Researcher: The target is a DUF4304 domain-containing protein from Bacilli, possibly just one domain of it, and the binder is a 94-residue minibinder.

Target: MASERDEMIKALKMILIPLLREKGFKGSFPHFRRKLTNRIDLISFFFDRYGGGFTVEIGASPSNGFTIKGGPHIPPNKVNTTHHVPQTWLEPFEGHDSFRYDEEPVPDDIYEKLAYEVVSLLPKAEEWWNSDKIARIIEKKTKQQGYINFD

Starting binder: MIPEEDKEEMKEAVEIAKEALKKLKATKTKISIKGNGVEAIGESKKKGKVKIRIHFFDRRIKAYFYEDKGKLRVLSAPDADKMKAKISKVLLEL

Computed backbone of the complex, before any changes:
Amino acid sequence: MASERDEMIKALKMILIPLLREKGFKGSFPHFRRKLTNRIDLISFFFDRYGGGFTVEIGASPSNGFTIKGGPHIPPNKVNTTHHVPQTWLEPFEGHDSFRYDEEPVPDDIYEKLAYEVVSLLPKAEEWWNSDKIARIIEKKTKQQGYINFD
Amino acid sequence: MIPEEDKEEMKEAVEIAKEALKKLKATKTKISIKGNGVEAIGESKKKGKVKIRIHFFDRRIKAYFYEDKGKLRVLSAPDADKMKAKISKVLLEL
Repeated sequence: MASERDEMIKALKMILIPLLREKGFKGSFPHFRRKLTNRIDLISFFFDRYGGGFTVEIGASPSNGFTIKGGPHIPPNKVNTTHHVPQTWLEPFEGHDSFRYDEEPVPDDIYEKLAYEVVSLLPKAEEWWNSDKIARIIEKKTKQQGYINFD
Repeated sequence: MIPEEDKEEMKEAVEIAKEALKKLKATKTKISIKGNGVEAIGESKKKGKVKIRIHFFDRRIKAYFYEDKGKLRVLSAPDADKMKAKISKVLLEL
């Protein structure tokens, strides 16, 4: 018997992930990256440890990856929202940060419903990635976080 | 429904949240245990209304710090001990 988490992931893989790939995202569940000239767009899925729901986080990274001051360089193909990059999350309802499949009564098609709900929020994710605020933050980080090649 | 070893991480999350509110000198505090974490709210003279949420994901603990002006800090750690260290460092910078 597949777990609720496995059913939810199956629905995301069937409904959402193909659309992300069509939009240029690459990677494998739960971390996807869309590499652009000036930045990397990030989307990641975090499932509750004790079940019941998940969170969709979006973020952005300089195009060459992310370097923690005094720490390791995270290359472009490994950066995700667990790193200290500008990030936020998708809200299924205003003020809510979790997609729930444990709230009774649970519809028979809850997993598909939630996957389509994430799809419906992709335009807001695009607005966030393309915002002037994110562009300025990424530009600043790109200049500051270059390589340890300055004297 | 929470495994015994994870009950200890929940207790640690509560203590981390209490310590954070104390260091912020927050008043009107409330700490709520949720199924997957802890939510702590209060009012800080310096920061206004604050909310600290510590959430357990299947491979990470994440901490979210909300302030009145909508500023958000997000910390990620593999366990509660490392999260406590990160939170302590952030609170020293306030």

Where is the site?

Modeller: It spans target strands bearing Phe46, Phe47, Thr55, Glu57 and Trp89, loops including Asp48 to Gly51 and Asp97, and the helical Arg5. Every structure and outcome here is computed, not measured. Each step is compared with the running best, initially the starting binder.

Researcher: Predict the consequence of N36R with Y64E for target engagement.

Modeller: Probably far weaker engagement, with no reliable placement of the binder. Its loop residue Asn36 hydrogen-bonds to the target's Asp48 and the backbone from Arg49 to Gly51, where arginine may be too long. Binder Tyr64 hydrogen-bonds to target Glu57, which could repel a glutamate. Either replacement could be responsible.

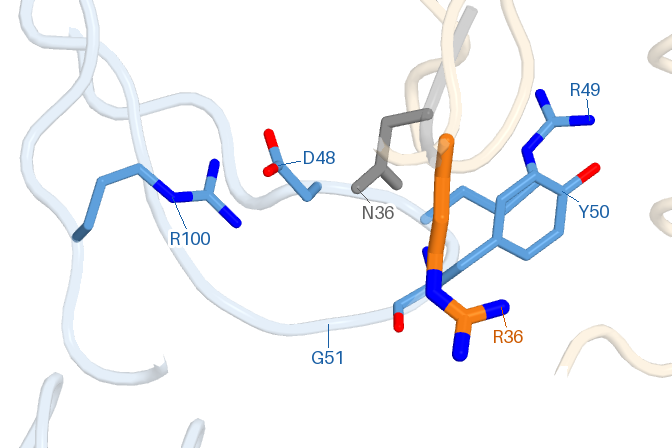
N36R overlaid on the earlier pose near target Asp48 to Gly51, with the old side chain gray, the new orange and target residues blue. Each close-up shows one of several predicted models, with close polar atoms joined by dashes; only those that persist from model to model count as bonds in the text.

Researcher: Do I2L and G35K make this binder stickier?

Modeller: Yes, predicted stickier, and this becomes the running best. Binder Leu2 rests against target Tyr50 as isoleucine does. In the binder's loop, Gly35 only grazes Tyr50, whereas Lys35 lies against it and hydrogen-bonds to its backbone. That plausibly helps, though the replacements are not separated.

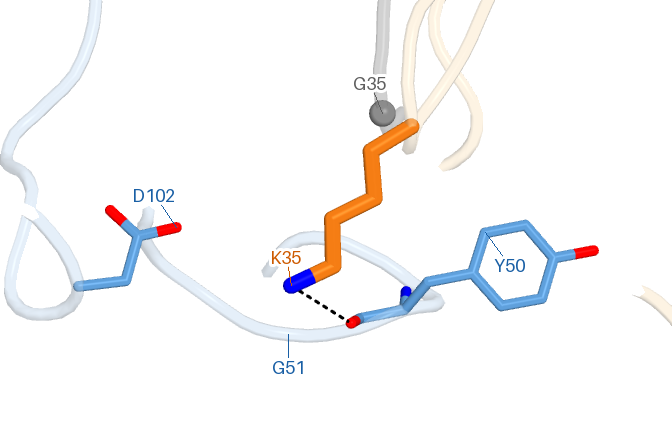
G35K beside target Tyr50, Gly51 and Asp102.

Researcher: True or false: E9Q with L75Q strengthens binding.

Modeller: False; predicted binding gets weaker. Glu9, in the binder's first helix, forms a salt bridge with target Arg49 that neutral glutamine cannot keep, a likely cost. Binder position 75 only brushes target His84 either way.

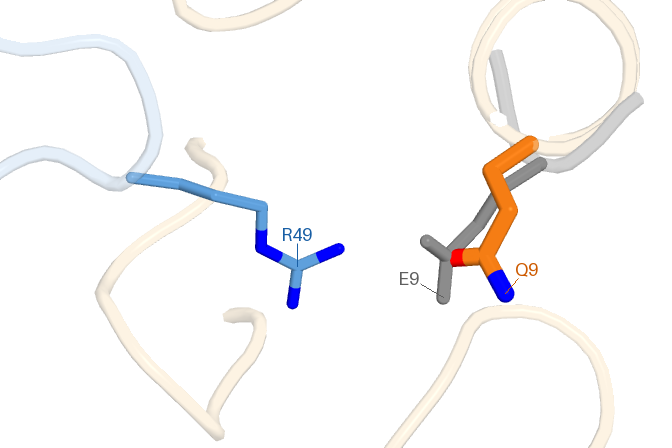
E9Q beside target Arg49.

Researcher: Would I regret ordering K35P with F57Y?

Modeller: Probably; modelled binding gets worse. Binder Pro35 gives up lysine's hydrogen bond and most of its contact with target Tyr50. On the binder's third strand, Tyr57 keeps phenylalanine's contacts with target Phe46, Phe47 and Thr55 and adds a hydrogen bond to Thr55, so proline seems the likelier liability.

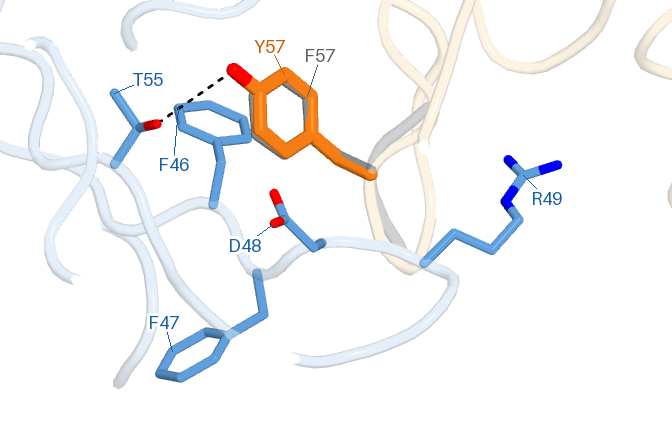
F57Y among target Phe46, Phe47 and Thr55.

Researcher: If the binder carried F57L and E93W, would binding get stronger?

Modeller: No, it is predicted to weaken. Binder Leu57 still meets target Phe46 but loses Phe47 and Thr55, suggesting that it covers this patch less well than a ring. Binder position 93, in the second helix, has no lasting target contact either way.

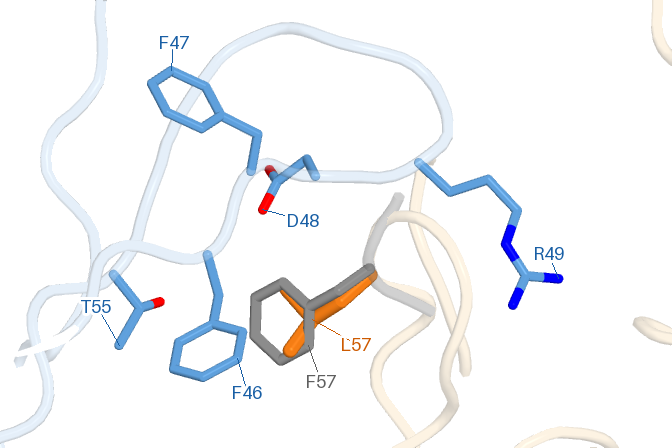
F57L beside target Phe46, Phe47 and Thr55.

Researcher: Would you expect K35Y, R53V, F56Y and K86E together to destabilise the complex?

Modeller: Yes, likely severely; no dependable arrangement emerges. Valine cannot preserve binder Arg53's salt bridge to target Asp97. The other replacements alter binder residues touching the target's Tyr50, Arg49 and His84, so blame cannot be assigned.

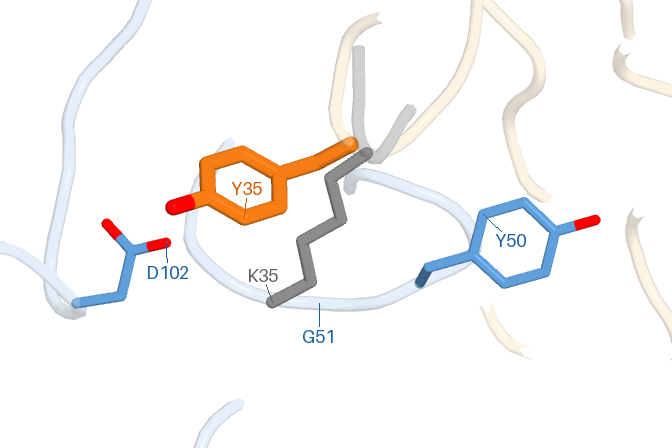
K35Y overlaid on the earlier pose near target Tyr50, Gly51 and Asp102.

Researcher: What do F56W and K62E do to engagement?

Modeller: They probably weaken it greatly, leaving the binder's placement uncertain. Binder Phe56 lies against target Arg49 and Tyr50, where tryptophan may be too bulky. Binder Lys62 pairs with target Glu57, so glutamate could turn attraction into repulsion.

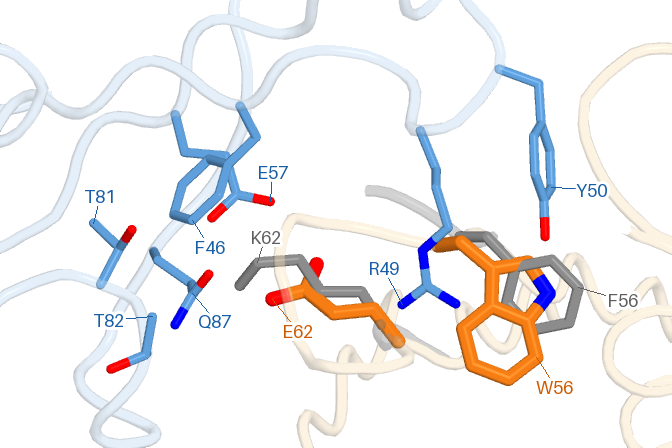
K62E and F56W overlaid on the earlier pose near target Arg49, Tyr50 and Glu57.

Researcher: Is the binder stickier with K35D, F57I, K62I and E93D?

Modeller: No, predicted far less sticky, with no trustworthy complex to inspect. The binder loses its ring beside target Phe46 and Phe47, along with the lysines reaching target Tyr50 and Glu57. Those losses may add up.

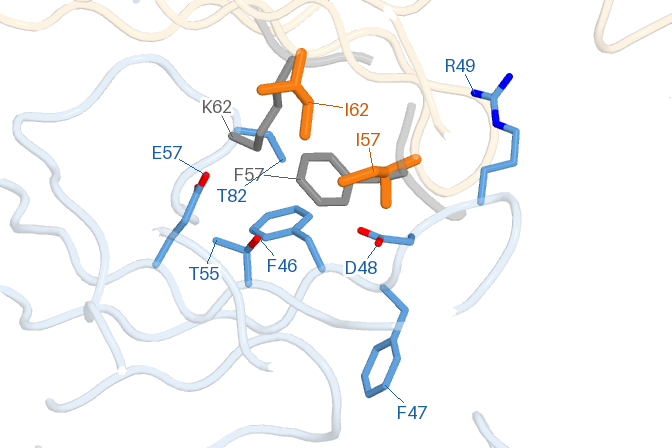
F57I and K62I overlaid on the earlier pose near target Phe46, Phe47 and Glu57.

Researcher: True or false: L2M, D6N, F57W and K62L together strengthen binding.

Modeller: False; predicted binding is much weaker and the docking unreliable. Binder Leu2 and Asp6 both touch target Tyr50, and leucine cannot keep binder Lys62's salt bridge. Tryptophan might crowd the target's Phe46 and Phe47, but no replacement is isolated.

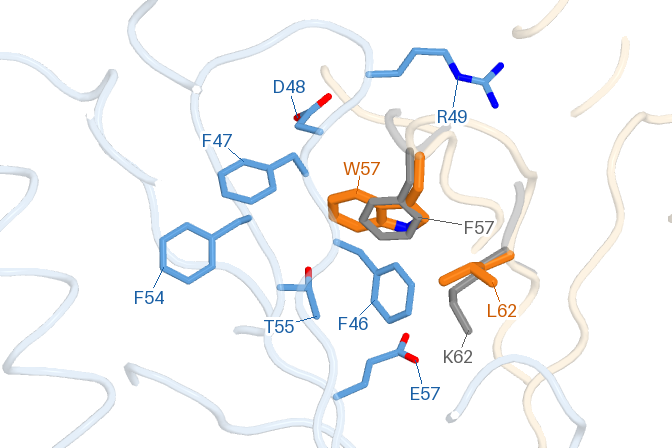
F57W and K62L near target Phe46, Phe47, Thr55 and Glu57.

Researcher: Is R53T with F57W an order I'd regret?

Modeller: Probably; computed binding gets far worse, again without a credible placement. The recurring tryptophan at binder position 57 suggests a size limit, but threonine also removes binder Arg53's charge pairing with target Asp97.

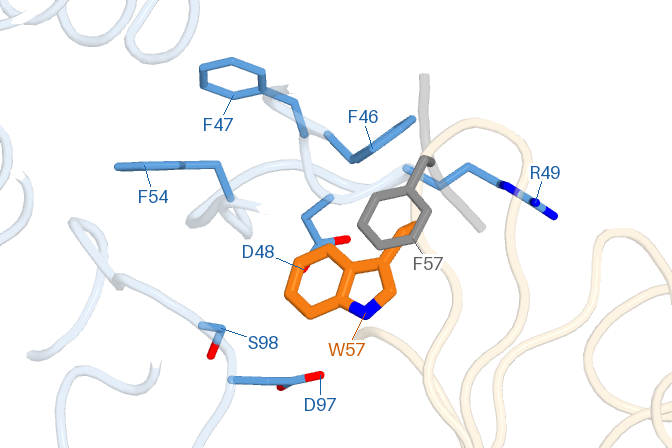
F57W near target Phe46, Phe47 and Asp97.

Researcher: Would carrying L2Y, Y66R, K71R and E93R strengthen binding?

Modeller: No, predicted binding stays about the same, so the running best stands. Binder Arg66 keeps tyrosine's contact with target Trp89 and adds salt bridges to target Glu91 and Asp97. However, binder Arg71 loses lysine's hold on target Thr88, Trp89 and Glu91, binder Tyr2 leaves target Tyr50, and binder Arg53 loses its salt bridge. Gains and losses may cancel.

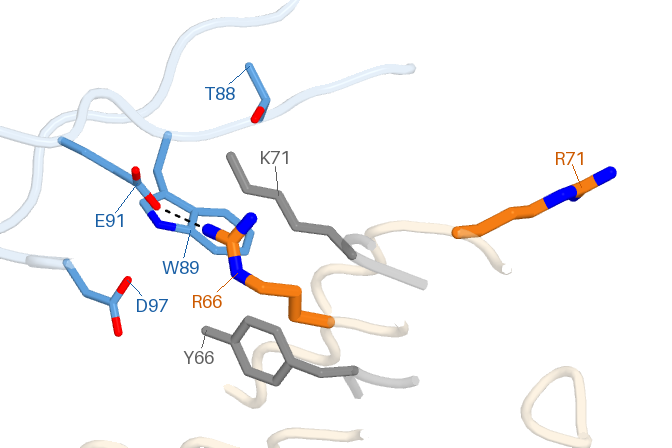
Y66R and K71R near target Thr88, Trp89, Glu91 and Asp97.

Researcher: Would you expect M10H with D58E to destabilise the complex?

Modeller: No, it is likely stabilised, and both enter the running best. In the binder's loop, Glu58 keeps aspartate's salt bridge to target Arg5 and backbone hydrogen bond to target Phe47, and now nestles against both, plausibly through its extra length. Binder His10 only skims target Tyr50, where binder Glu9 takes over contacts from Asp6. Either replacement may contribute.

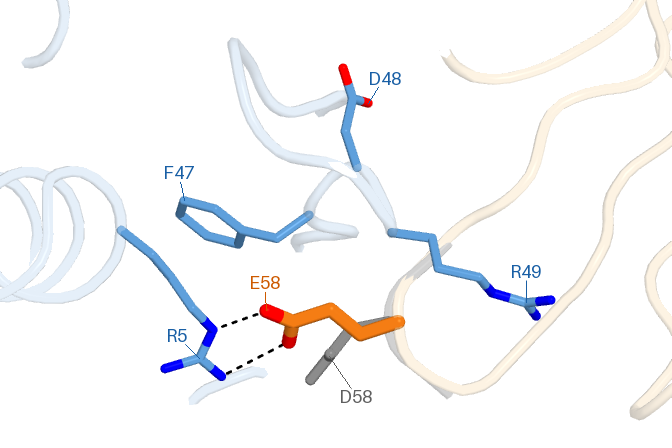
D58E beside target Arg5 and Phe47.

Researcher: Predict the effect of H55K, R60V, K62L and K89L on engagement.

Modeller: Probably stronger engagement, giving a new running best. Binder Lys55 trades histidine's hydrogen bond to target Asp48 for a salt bridge to target Asp97, despite nearing the target's positive Arg100. On the binder's fourth strand, Val60 meets target Phe46, whereas arginine touches target Thr82. Binder Leu62 lies against target Glu57 without lysine's salt bridge, which is apparently dispensable in this combination. Binder Leu89 makes no persistent contact. The credit belongs to the set.

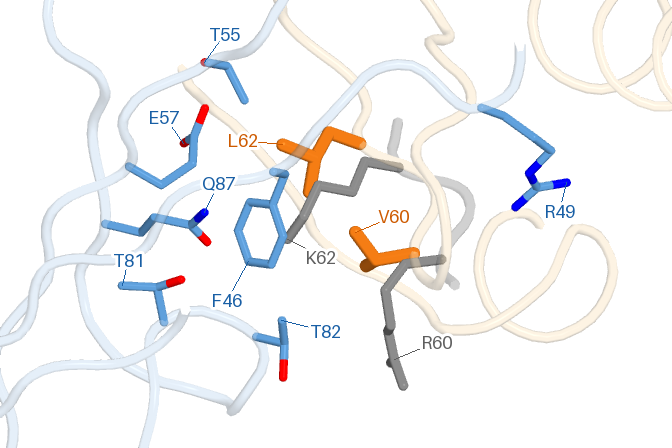
K62L and R60V near target Phe46, Glu57 and Thr82.

Researcher: Do K18R and L92P make it stickier?

Modeller: No, predicted about equally sticky, so neither is kept. Both sit in binder helices without steady target contact before or after. Proline can disrupt helices, though this one lies near the chain's end.

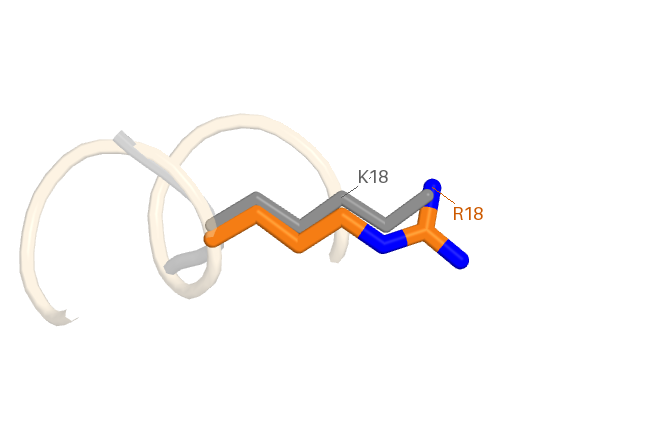
K18R, with no target residue close enough to draw.

Researcher: True or false: D6N, R53K, V60I and Y64D together strengthen binding.

Modeller: False; modelled binding gets weaker. Binder Tyr64 hydrogen-bonds to target Thr55 and Glu57 and rests against target Trp89. Aspartate hydrogen-bonds to Trp89 but loses the ring and brings negative charge near Glu57, a plausible cost. Binder Lys53 keeps the salt bridge to target Asp97 but loses a hydrogen bond to target Gly95's backbone. New contacts, from binder Asn6 to target Tyr50 and binder Ile60 to target Thr82, apparently do not compensate.

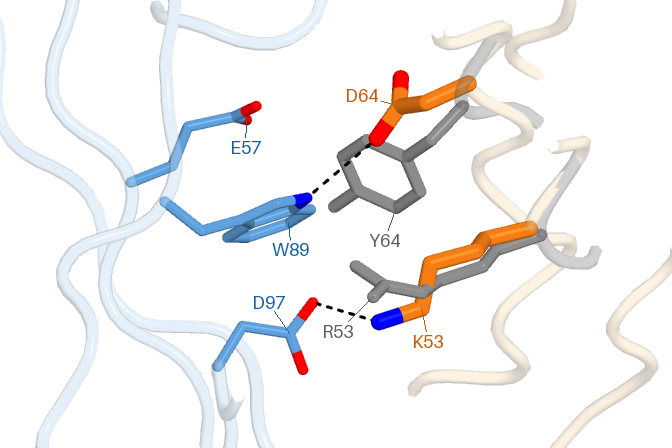
Y64D and R53K near target Glu57, Trp89 and Asp97, with the old binder overlaid on the new pose.

Researcher: Which design is best overall?

Modeller: The one carrying I2L, G35K, M10H, D58E, H55K, R60V, K62L and K89L. It is predicted to bind far better than the start, with a confidently modelled interface.

Final binder: MLPEEDKEEHKEAVEIAKEALKKLKATKTKISIKKNGVEAIGESKKKGKVKIRIKFFERVILAYFYEDKGKLRVLSAPDADKMKAKISLVLLEL

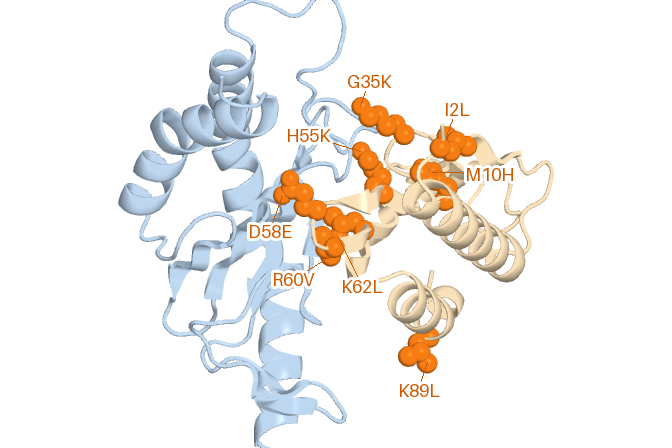
The final complex, with the target pale blue, the binder pale orange and side chains differing from the start as orange spheres.

Researcher: What does this target want from a binder?

Modeller: The predictions favor backbone pairing from binder positions 56 to 58 with the target's Phe47 and Arg49, and phenylalanine at 57 against target Phe46, Phe47 and Thr55. Binder Lys35 and Asn36 hold the loop around target Tyr50. Glutamates at binder positions 9 and 58 suit target Arg49 and Arg5, while positive side chains at 53 and 55 suit target Asp97. Binder Val60 and Leu62 supply nonpolar contact, and Tyr64, Tyr66, Lys71 and Val74 gather around target Trp89.

The predictions discourage acids at binder positions 62 and 64 near target Glu57, smaller or bulkier substitutes for binder Phe57, and losing the charge at binder positions 9 or 53. Since every step combines replacements, these preferences remain inferences.